The surface that the nanobody covers on this DUF2283 domain-containing protein from Cyanophyceae is mostly helical, with a little strand at its edge. It mixes nonpolar side chains with acidic and basic ones. All structures and binding effects described here are computed, and none has been measured.

Target sequence: MNIEYDSDVDALYLRLAEGEIVESDSIEPNVVYDYAADDRVIGVELLRVSANLPGLAVRAFPFRSLEQQVEFMRFLEAIADTDLQAKLAFARQILQNQQALLQSA

Starting nanobody: QVQLVESGGGLVQAGGSLRLSCAASGSLSDLSDVGWYRQAPGKQRELVAVIMRGGFALYADSVEGRSTISSDNAKNTVYLQLSSLKPEDTAVYYCNAYRPVPGQILTYYEYWGQGTQVTVSS

Co-folded model of the target and the binder:
Amino acid sequence: MNIEYDSDVDALYLRLAEGEIVESDSIEPNVVYDYAADDRVIGVELLRVSANLPGLAVRAFPFRSLEQQVEFMRFLEAIADTDLQAKLAFARQILQNQQALLQSA
Amino acid sequence: QVQLVESGGGLVQAGGSLRLSCAASGSLSDLSDVGWYRQAPGKQRELVAVIMRGGFALYADSVEGRSTISSDNAKNTVYLQLSSLKPEDTAVYYCNAYRPVPGQILTYYEYWGQGTQVTVSS
């Protein structure tokens, strides 16, 4: 399986199988399925991944094997840790700036 | 530094049950992303079951409904309970664990046990 994550737009693409995409369907506001000619899902596009991580971890996607499902979950765990660290670092910077302004008075 | 030791394999009649154990030693700090693979003669190794973060158990279709993976943190051990065993379940069963490499995204230390033989007779 090929997994691509774009951290700038918080979007994830899963290529479940090789093939030409003949149709795409937005099955939910943040979930798009790409279909092959035989109506199998060969690609999944996920939006707002960081905001939806708990739901994505338990969601049933049409993975072709257990290995694909485990690979996806490892990927979610990796980006969840990165996102949390980024949010904590940003919050710390805001707090430090506010403390510096108060102390200059 | 992590060592995984499997036990509980053996010869069992079709329809029987076995519990496989994977005892971890060393610095394995949690029991998430610990799984069981199997390899039958002349076949590729396949993932059978895995326990993920939060205790989520995932199963291959071939054993779903007749297997249970669980962990005992006090004993640092992961179990695979197999029931309704079939001759097709005959294989060497391997325990494995993946652990993230600090500071490296999507890079893992990969630990494997030596395997335990399960033989299911008719």
């Amino acid at each position: 399986m090929n997994i691509e994550y774009d951290s700038d737009v918080d979007a994830l693409y899963l290529r479940l199988a090789e093939g030409e995409i003949v149709e795409s369907d937005s099955i939910e506001p943040n979930v798009v399925y790409d279909y092959a000619a035989d109506d199998r899902v060969i690609g999944v596009e996920l939006l707002r991944v960081s905001a939806n991580l708990p739901g994505l971890a338990v969601r049933a996607f049409p993975f072709r094997s257990l290995e694909q499902q485990v690979e996806f979950m490892r990927f979610l765990e990796a980006i969840a840790d990165t996102d949390l660290q980024a949010k904590l670092a940003f919050a710390r910077q805001i707090l430090q700036n506010q403390q510096a302004l108060l102390q200059s008075a | 530094q992590v060592q995984l030791v499997e036990s509980g394999g053996g010869l069992v009649q079709a329809g029987g049950s076995l519990r496989l154990s994977c005892a971890a030693s060393g610095s394995l700090s949690d029991l998430s992303d610990v799984g069981w693979y199997r390899q039958a003669p002349g076949k590729q190794r396949e993932l059978v079951a895995v326990i993920m973060r939060g205790g989520f158990a995932l199963y291959a279709d071939s054993v779903e409904g007749r297997s249970t993976i669980s962990s005992d943190n006090a004993k640092n051990t992961v179990y695979l309970q197999l029931s309704s065993l079939k001759p097709e379940d005959t294989a060497v069963y391997y325990c494995n664990a993946y652990r993230p490499v600090p500071g490296q995204i999507l890079t893992y230390y990969e630990y494997w046990g030596q395997g335990t033989q399960v033989t299911v007779s008719s």

Residues are numbered sequentially along each chain, without an antibody numbering scheme. In the starting model, binder D33 in CDR1 forms a salt bridge with target R74, against which the CDR3 residues Y98 and Y108 also pack. From CDR2, V50 rests on target V70, L58 lies against target L66 and Q69, and R53 pairs with target D81. Framework residue L47 meets target L66, E67 and V70, while L106 in CDR3 covers target F75. Each round mutates the best design so far, called the reference, and is compared with it. The starting nanobody is the first reference.

The first round introduces L58I in CDR2, and the variant ranks far worse. Leucine packs against target L66 and Q69, whereas with isoleucine the binder cannot be placed reliably. The two are similarly hydrophobic but branch at different carbons, which suggests that shape matters at this site.

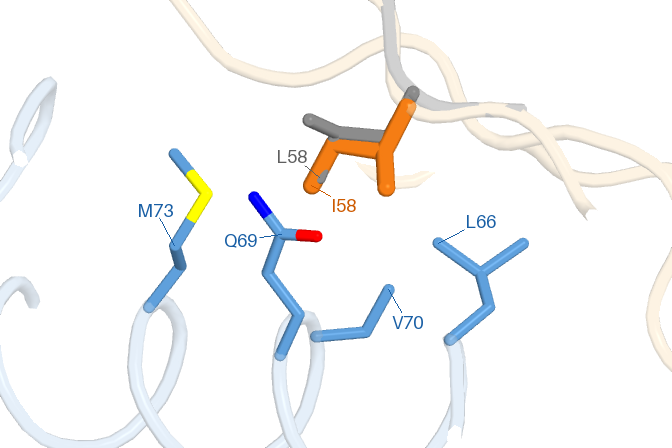
Binder L58I near target L66, Q69, V70 and M73, with the old side chain gray, the new one orange and target residues blue. In every panel, a dashed line is a polar contact in that particular model; the text follows the consensus of the predictions, so the two can differ.

D33Y + L106F is predicted to impair binding severely. The pair removes the acid that bridges to target R74 and enlarges the side chain over target F75. No dependable model of the complex results, and this round cannot apportion the loss between the two mutations.

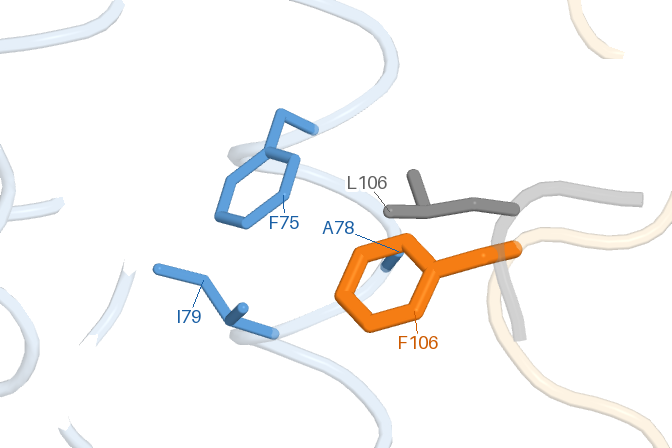
The L106F mutation beside target F75, A78 and I79.

On its own, D33I gives a much poorer predicted binder, again of uncertain placement. Isoleucine cannot offer target R74 the countercharge that aspartate does. The lost salt bridge is therefore a plausible cause, here and in the preceding round.

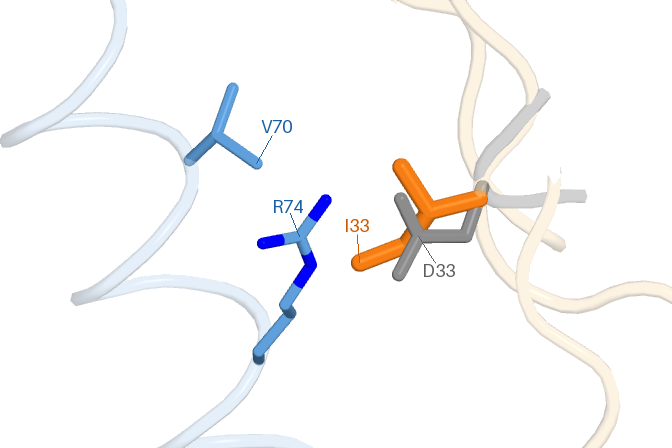
D33I with target V70 and R74.

Y59V in CDR2 is predicted to be harmless. Tyrosine and valine both only graze target L66, so the ring seems dispensable. Elsewhere, binder M52 gains packing on target R74 and some hydrogen bonds rearrange, without net benefit. The reference is unchanged.

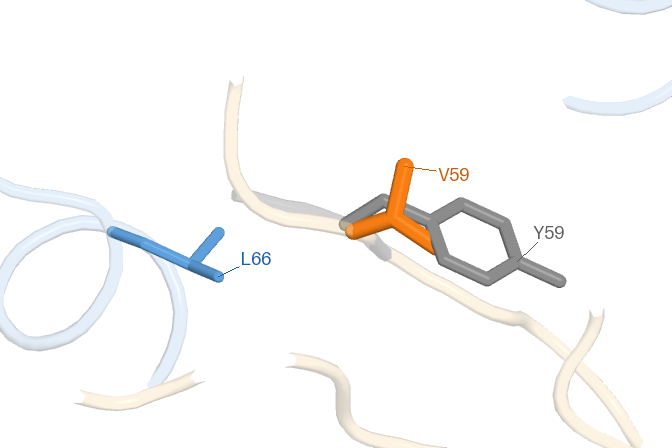
Y59V next to target L66.

With Y98L in CDR3, the design ranks about the same. Leucine packs on target R74 as tyrosine does, implying that this contact does not require an aromatic ring. The mutation is not carried forward.

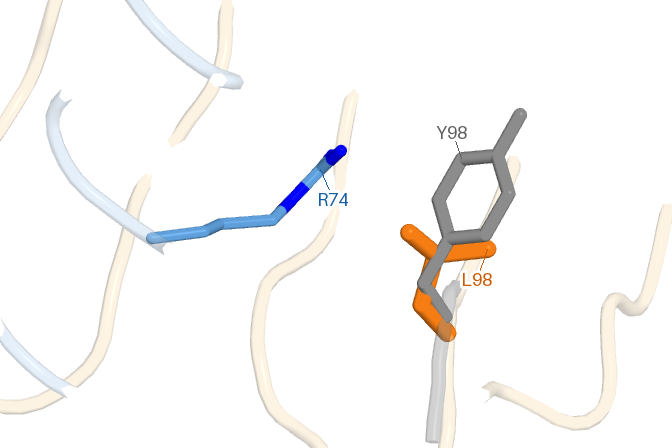
Y98L against target R74.

R53Y is expected to reduce affinity. Tyrosine cannot reproduce the salt bridge from this CDR2 position to target D81, and the pose becomes uncertain. Either the missing charge or the rigid bulk of the ring could be responsible.

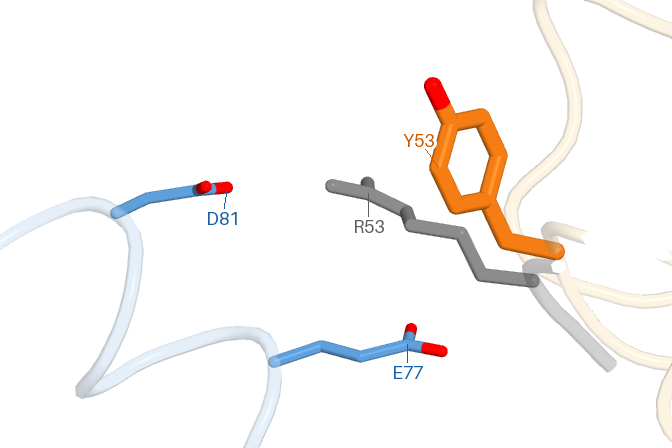
R53Y near target E77 and D81.

The variant carrying L58Y ranks far below the reference. The packing of leucine on target L66 and Q69 gives way to a complex that cannot be modelled with confidence. A large, flat ring apparently suits this site no better than isoleucine does.

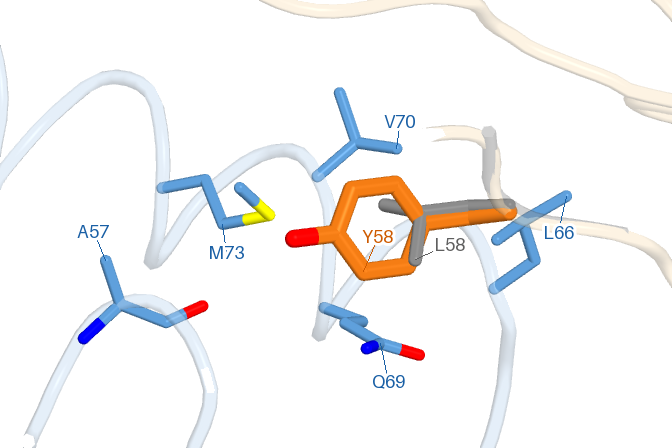
L58Y among target residues A57, L66, Q69, V70 and M73.

Y98P leaves predicted affinity essentially unchanged. Proline keeps only marginal contact with target R74, while binder F56 picks up packing on target L95. Unless that gain masks a loss, the tyrosine contributes little. The starting design remains the reference.

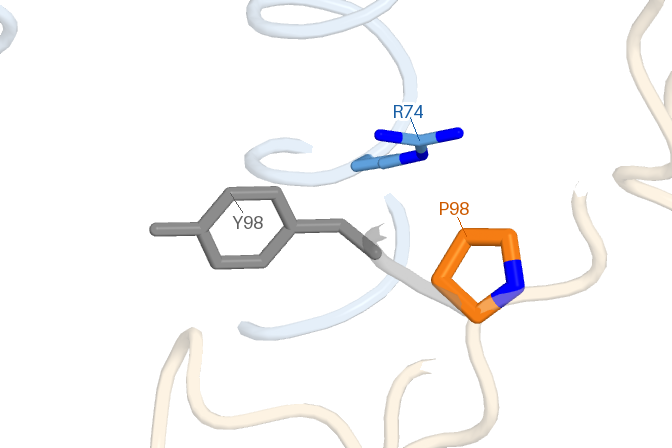
Y98P beside target R74.

R53N ranks level with the reference and is not retained. The salt bridge to target D81 disappears, asparagine merely brushes target E77 and R92, and binder F56 again reaches target L95. The charge thus appears optional, and the cost of R53Y more likely comes from the ring.

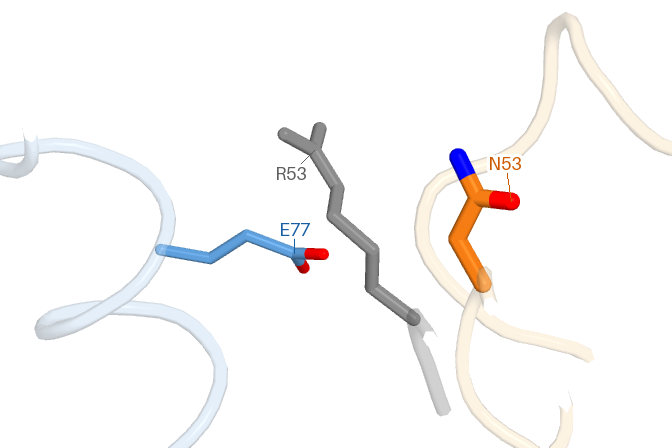
R53N close to target E77.

L58N is expected to reduce affinity sharply. It puts a polar amide where leucine meets target L66 and Q69, and no credible pose emerges. Taken with isoleucine and tyrosine, this suggests that the site needs both the shape and the nonpolar character of leucine.

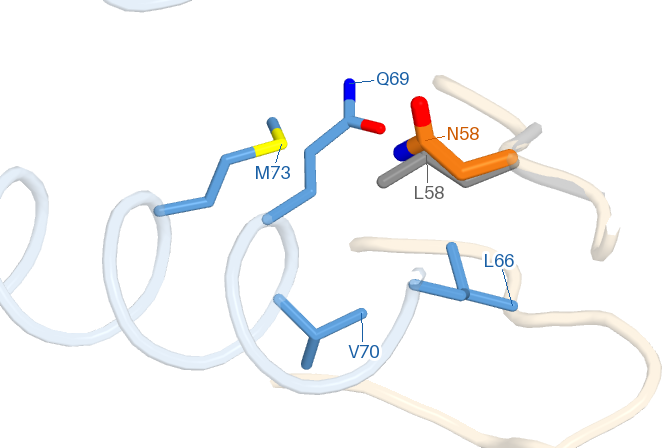
L58N facing target L66, Q69, V70 and M73.

Y98H is predicted to improve binding. Histidine preserves the packing on target R74 and adds a hydrogen bond to it, which a neutral imidazole can accept. Tyrosine makes no such bond in the model, nor do leucine and proline, so it may explain the gain. The pose also shifts. Binder S32 and R53 now hydrogen-bond to target E77, the latter through a backbone interaction, binder L58 trades target L66 for V70, and binder L47 loses its backbone hydrogen bond with target E67. This variant becomes the reference.

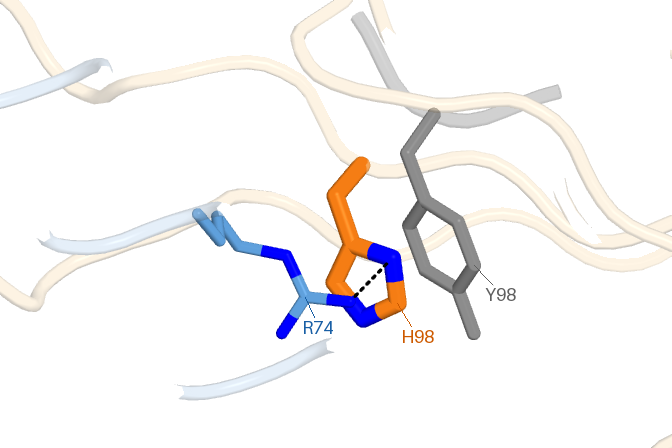
Y98H alongside target R74.

Adding S32Y + F56L yields a better predicted binder. In CDR1, serine packs on target R74 and hydrogen-bonds to E77, whereas tyrosine gives up that bond and spreads across R74, E77 and A78. Its ring plausibly covers the nonpolar stems of the two charged residues. In CDR2, the contact at position 56 moves from target M73 to I94. Binder I105 also reaches target Y5, and binder Y108 exchanges its hydrogen bond to the R74 backbone for one to the side chain. Neither mutation can be credited alone, and both join H98 in the new reference.

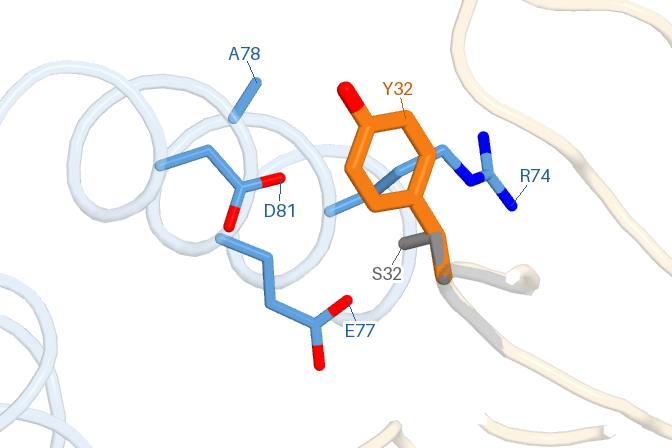
S32Y with target R74, E77, A78 and D81.

L106Y in CDR3 is predicted to be neither helpful nor harmful. Leucine packs on target I3 and F75, while tyrosine keeps F75 and hydrogen-bonds to the backbone of target Y5. Losses elsewhere, including binder L56 leaving target I94 for M73, may offset the new bond. The tolerance of a ring here hints that D33Y was the more damaging partner of L106F, although the background differs. Leucine stays in the reference.

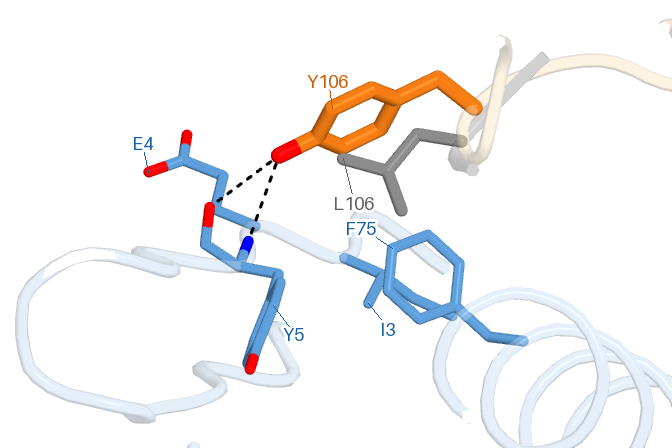
L106Y near target I3, E4, Y5 and F75.

Y32S + H98R ranks far worse. Serine retains only a glancing contact with target R74 in place of the broad packing of tyrosine. Arginine still packs on R74, but replaces the hydrogen bond with a nearby positive charge that probably repels it. The pose shifts, and CDR2 contacts with target E77, I94 and Q98 are lost. Either mutation could contribute.

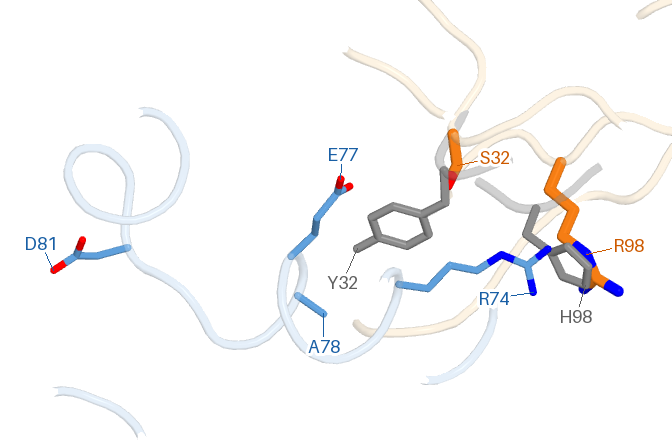
Y32S + H98R with target R74, E77, A78 and D81.

The combination V50P + Y108L is predicted to impair binding. Proline in CDR2 still rests on target V70, and leucine in CDR3 still packs on target R74 but cannot hydrogen-bond to it. Binder Y32 gains contact with target D81, while binder M52 and R53 lose theirs with E77. The missing hydroxyl and backbone strain from proline are both possible causes.

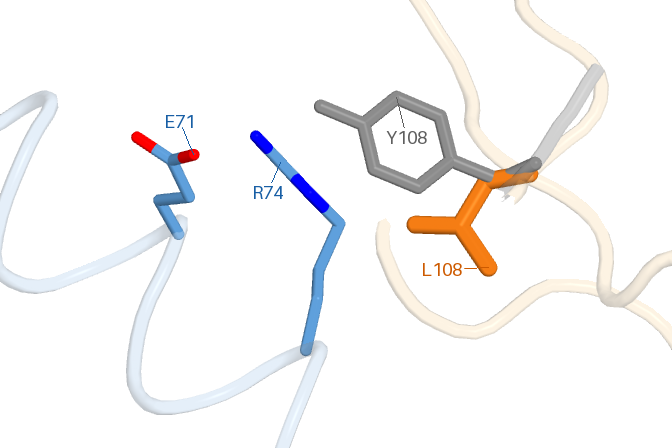
Y108L beside target E71 and R74.

L58E + Y59P makes a far poorer predicted binder. Glutamate packs on hydrophobic target L66, where the reference leucine meets Q69, and proline remains as peripheral as the tyrosine it replaces. Backbone hydrogen bonds from CDR2 to target E77 and Q98 disappear. The result fits the earlier sensitivity of position 58, though proline may also distort the backbone.

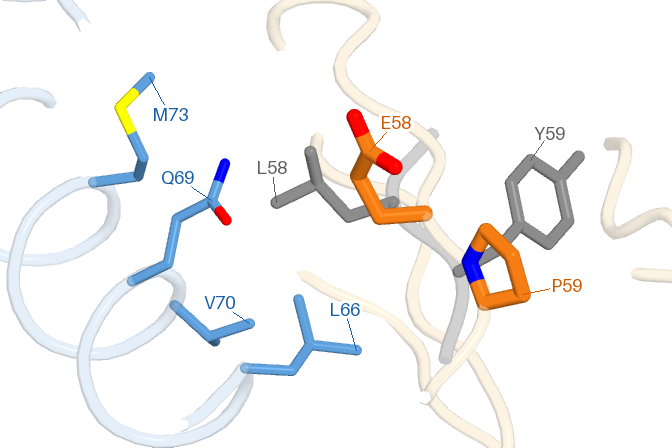
L58E + Y59P near target L66, Q69, V70 and M73.

The best design overall carries S32Y + F56L + Y98H. It ranks far better than the starting nanobody, and its predicted interface is moderately confident.

Final nanobody: QVQLVESGGGLVQAGGSLRLSCAASGSLSDLYDVGWYRQAPGKQRELVAVIMRGGLALYADSVEGRSTISSDNAKNTVYLQLSSLKPEDTAVYYCNAHRPVPGQILTYYEYWGQGTQVTVSS

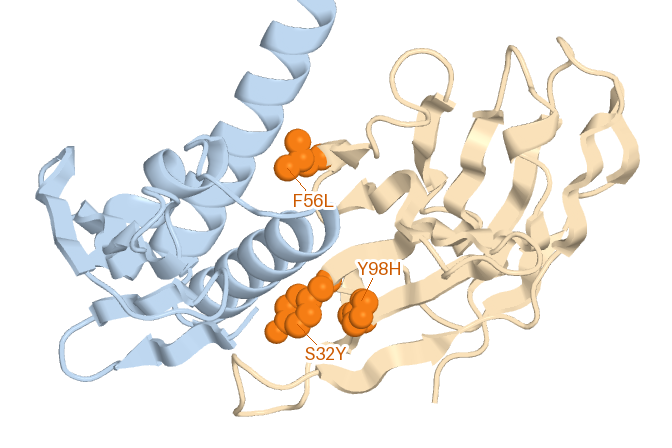
The whole final complex, with the target pale blue, the binder pale orange and the side chains that differ from the start as orange spheres.

The predictions favor a binder that surrounds target R74 with complementary groups: an acid at position 33, a histidine that hydrogen-bonds at 98 and, less certainly, a tyrosine at 108. They also favor leucine at 58, beside target Q69, where no tested replacement is tolerated. Tyrosine at 32, over target R74, E77 and A78, and leucine at 56, on target I94, are supported as a pair. Binder L47, V50, M52 and I105 supply further nonpolar packing in the model. There is more freedom at 106, where leucine or tyrosine can cover target F75, at 59, which accepts valine, and at 53, where arginine or asparagine serves. The changes to avoid are loss of the acid at 33, substitution of L58, tyrosine at 53 and, on evidence from paired mutations only, a positive charge at 98 or prolines at 50 and 59.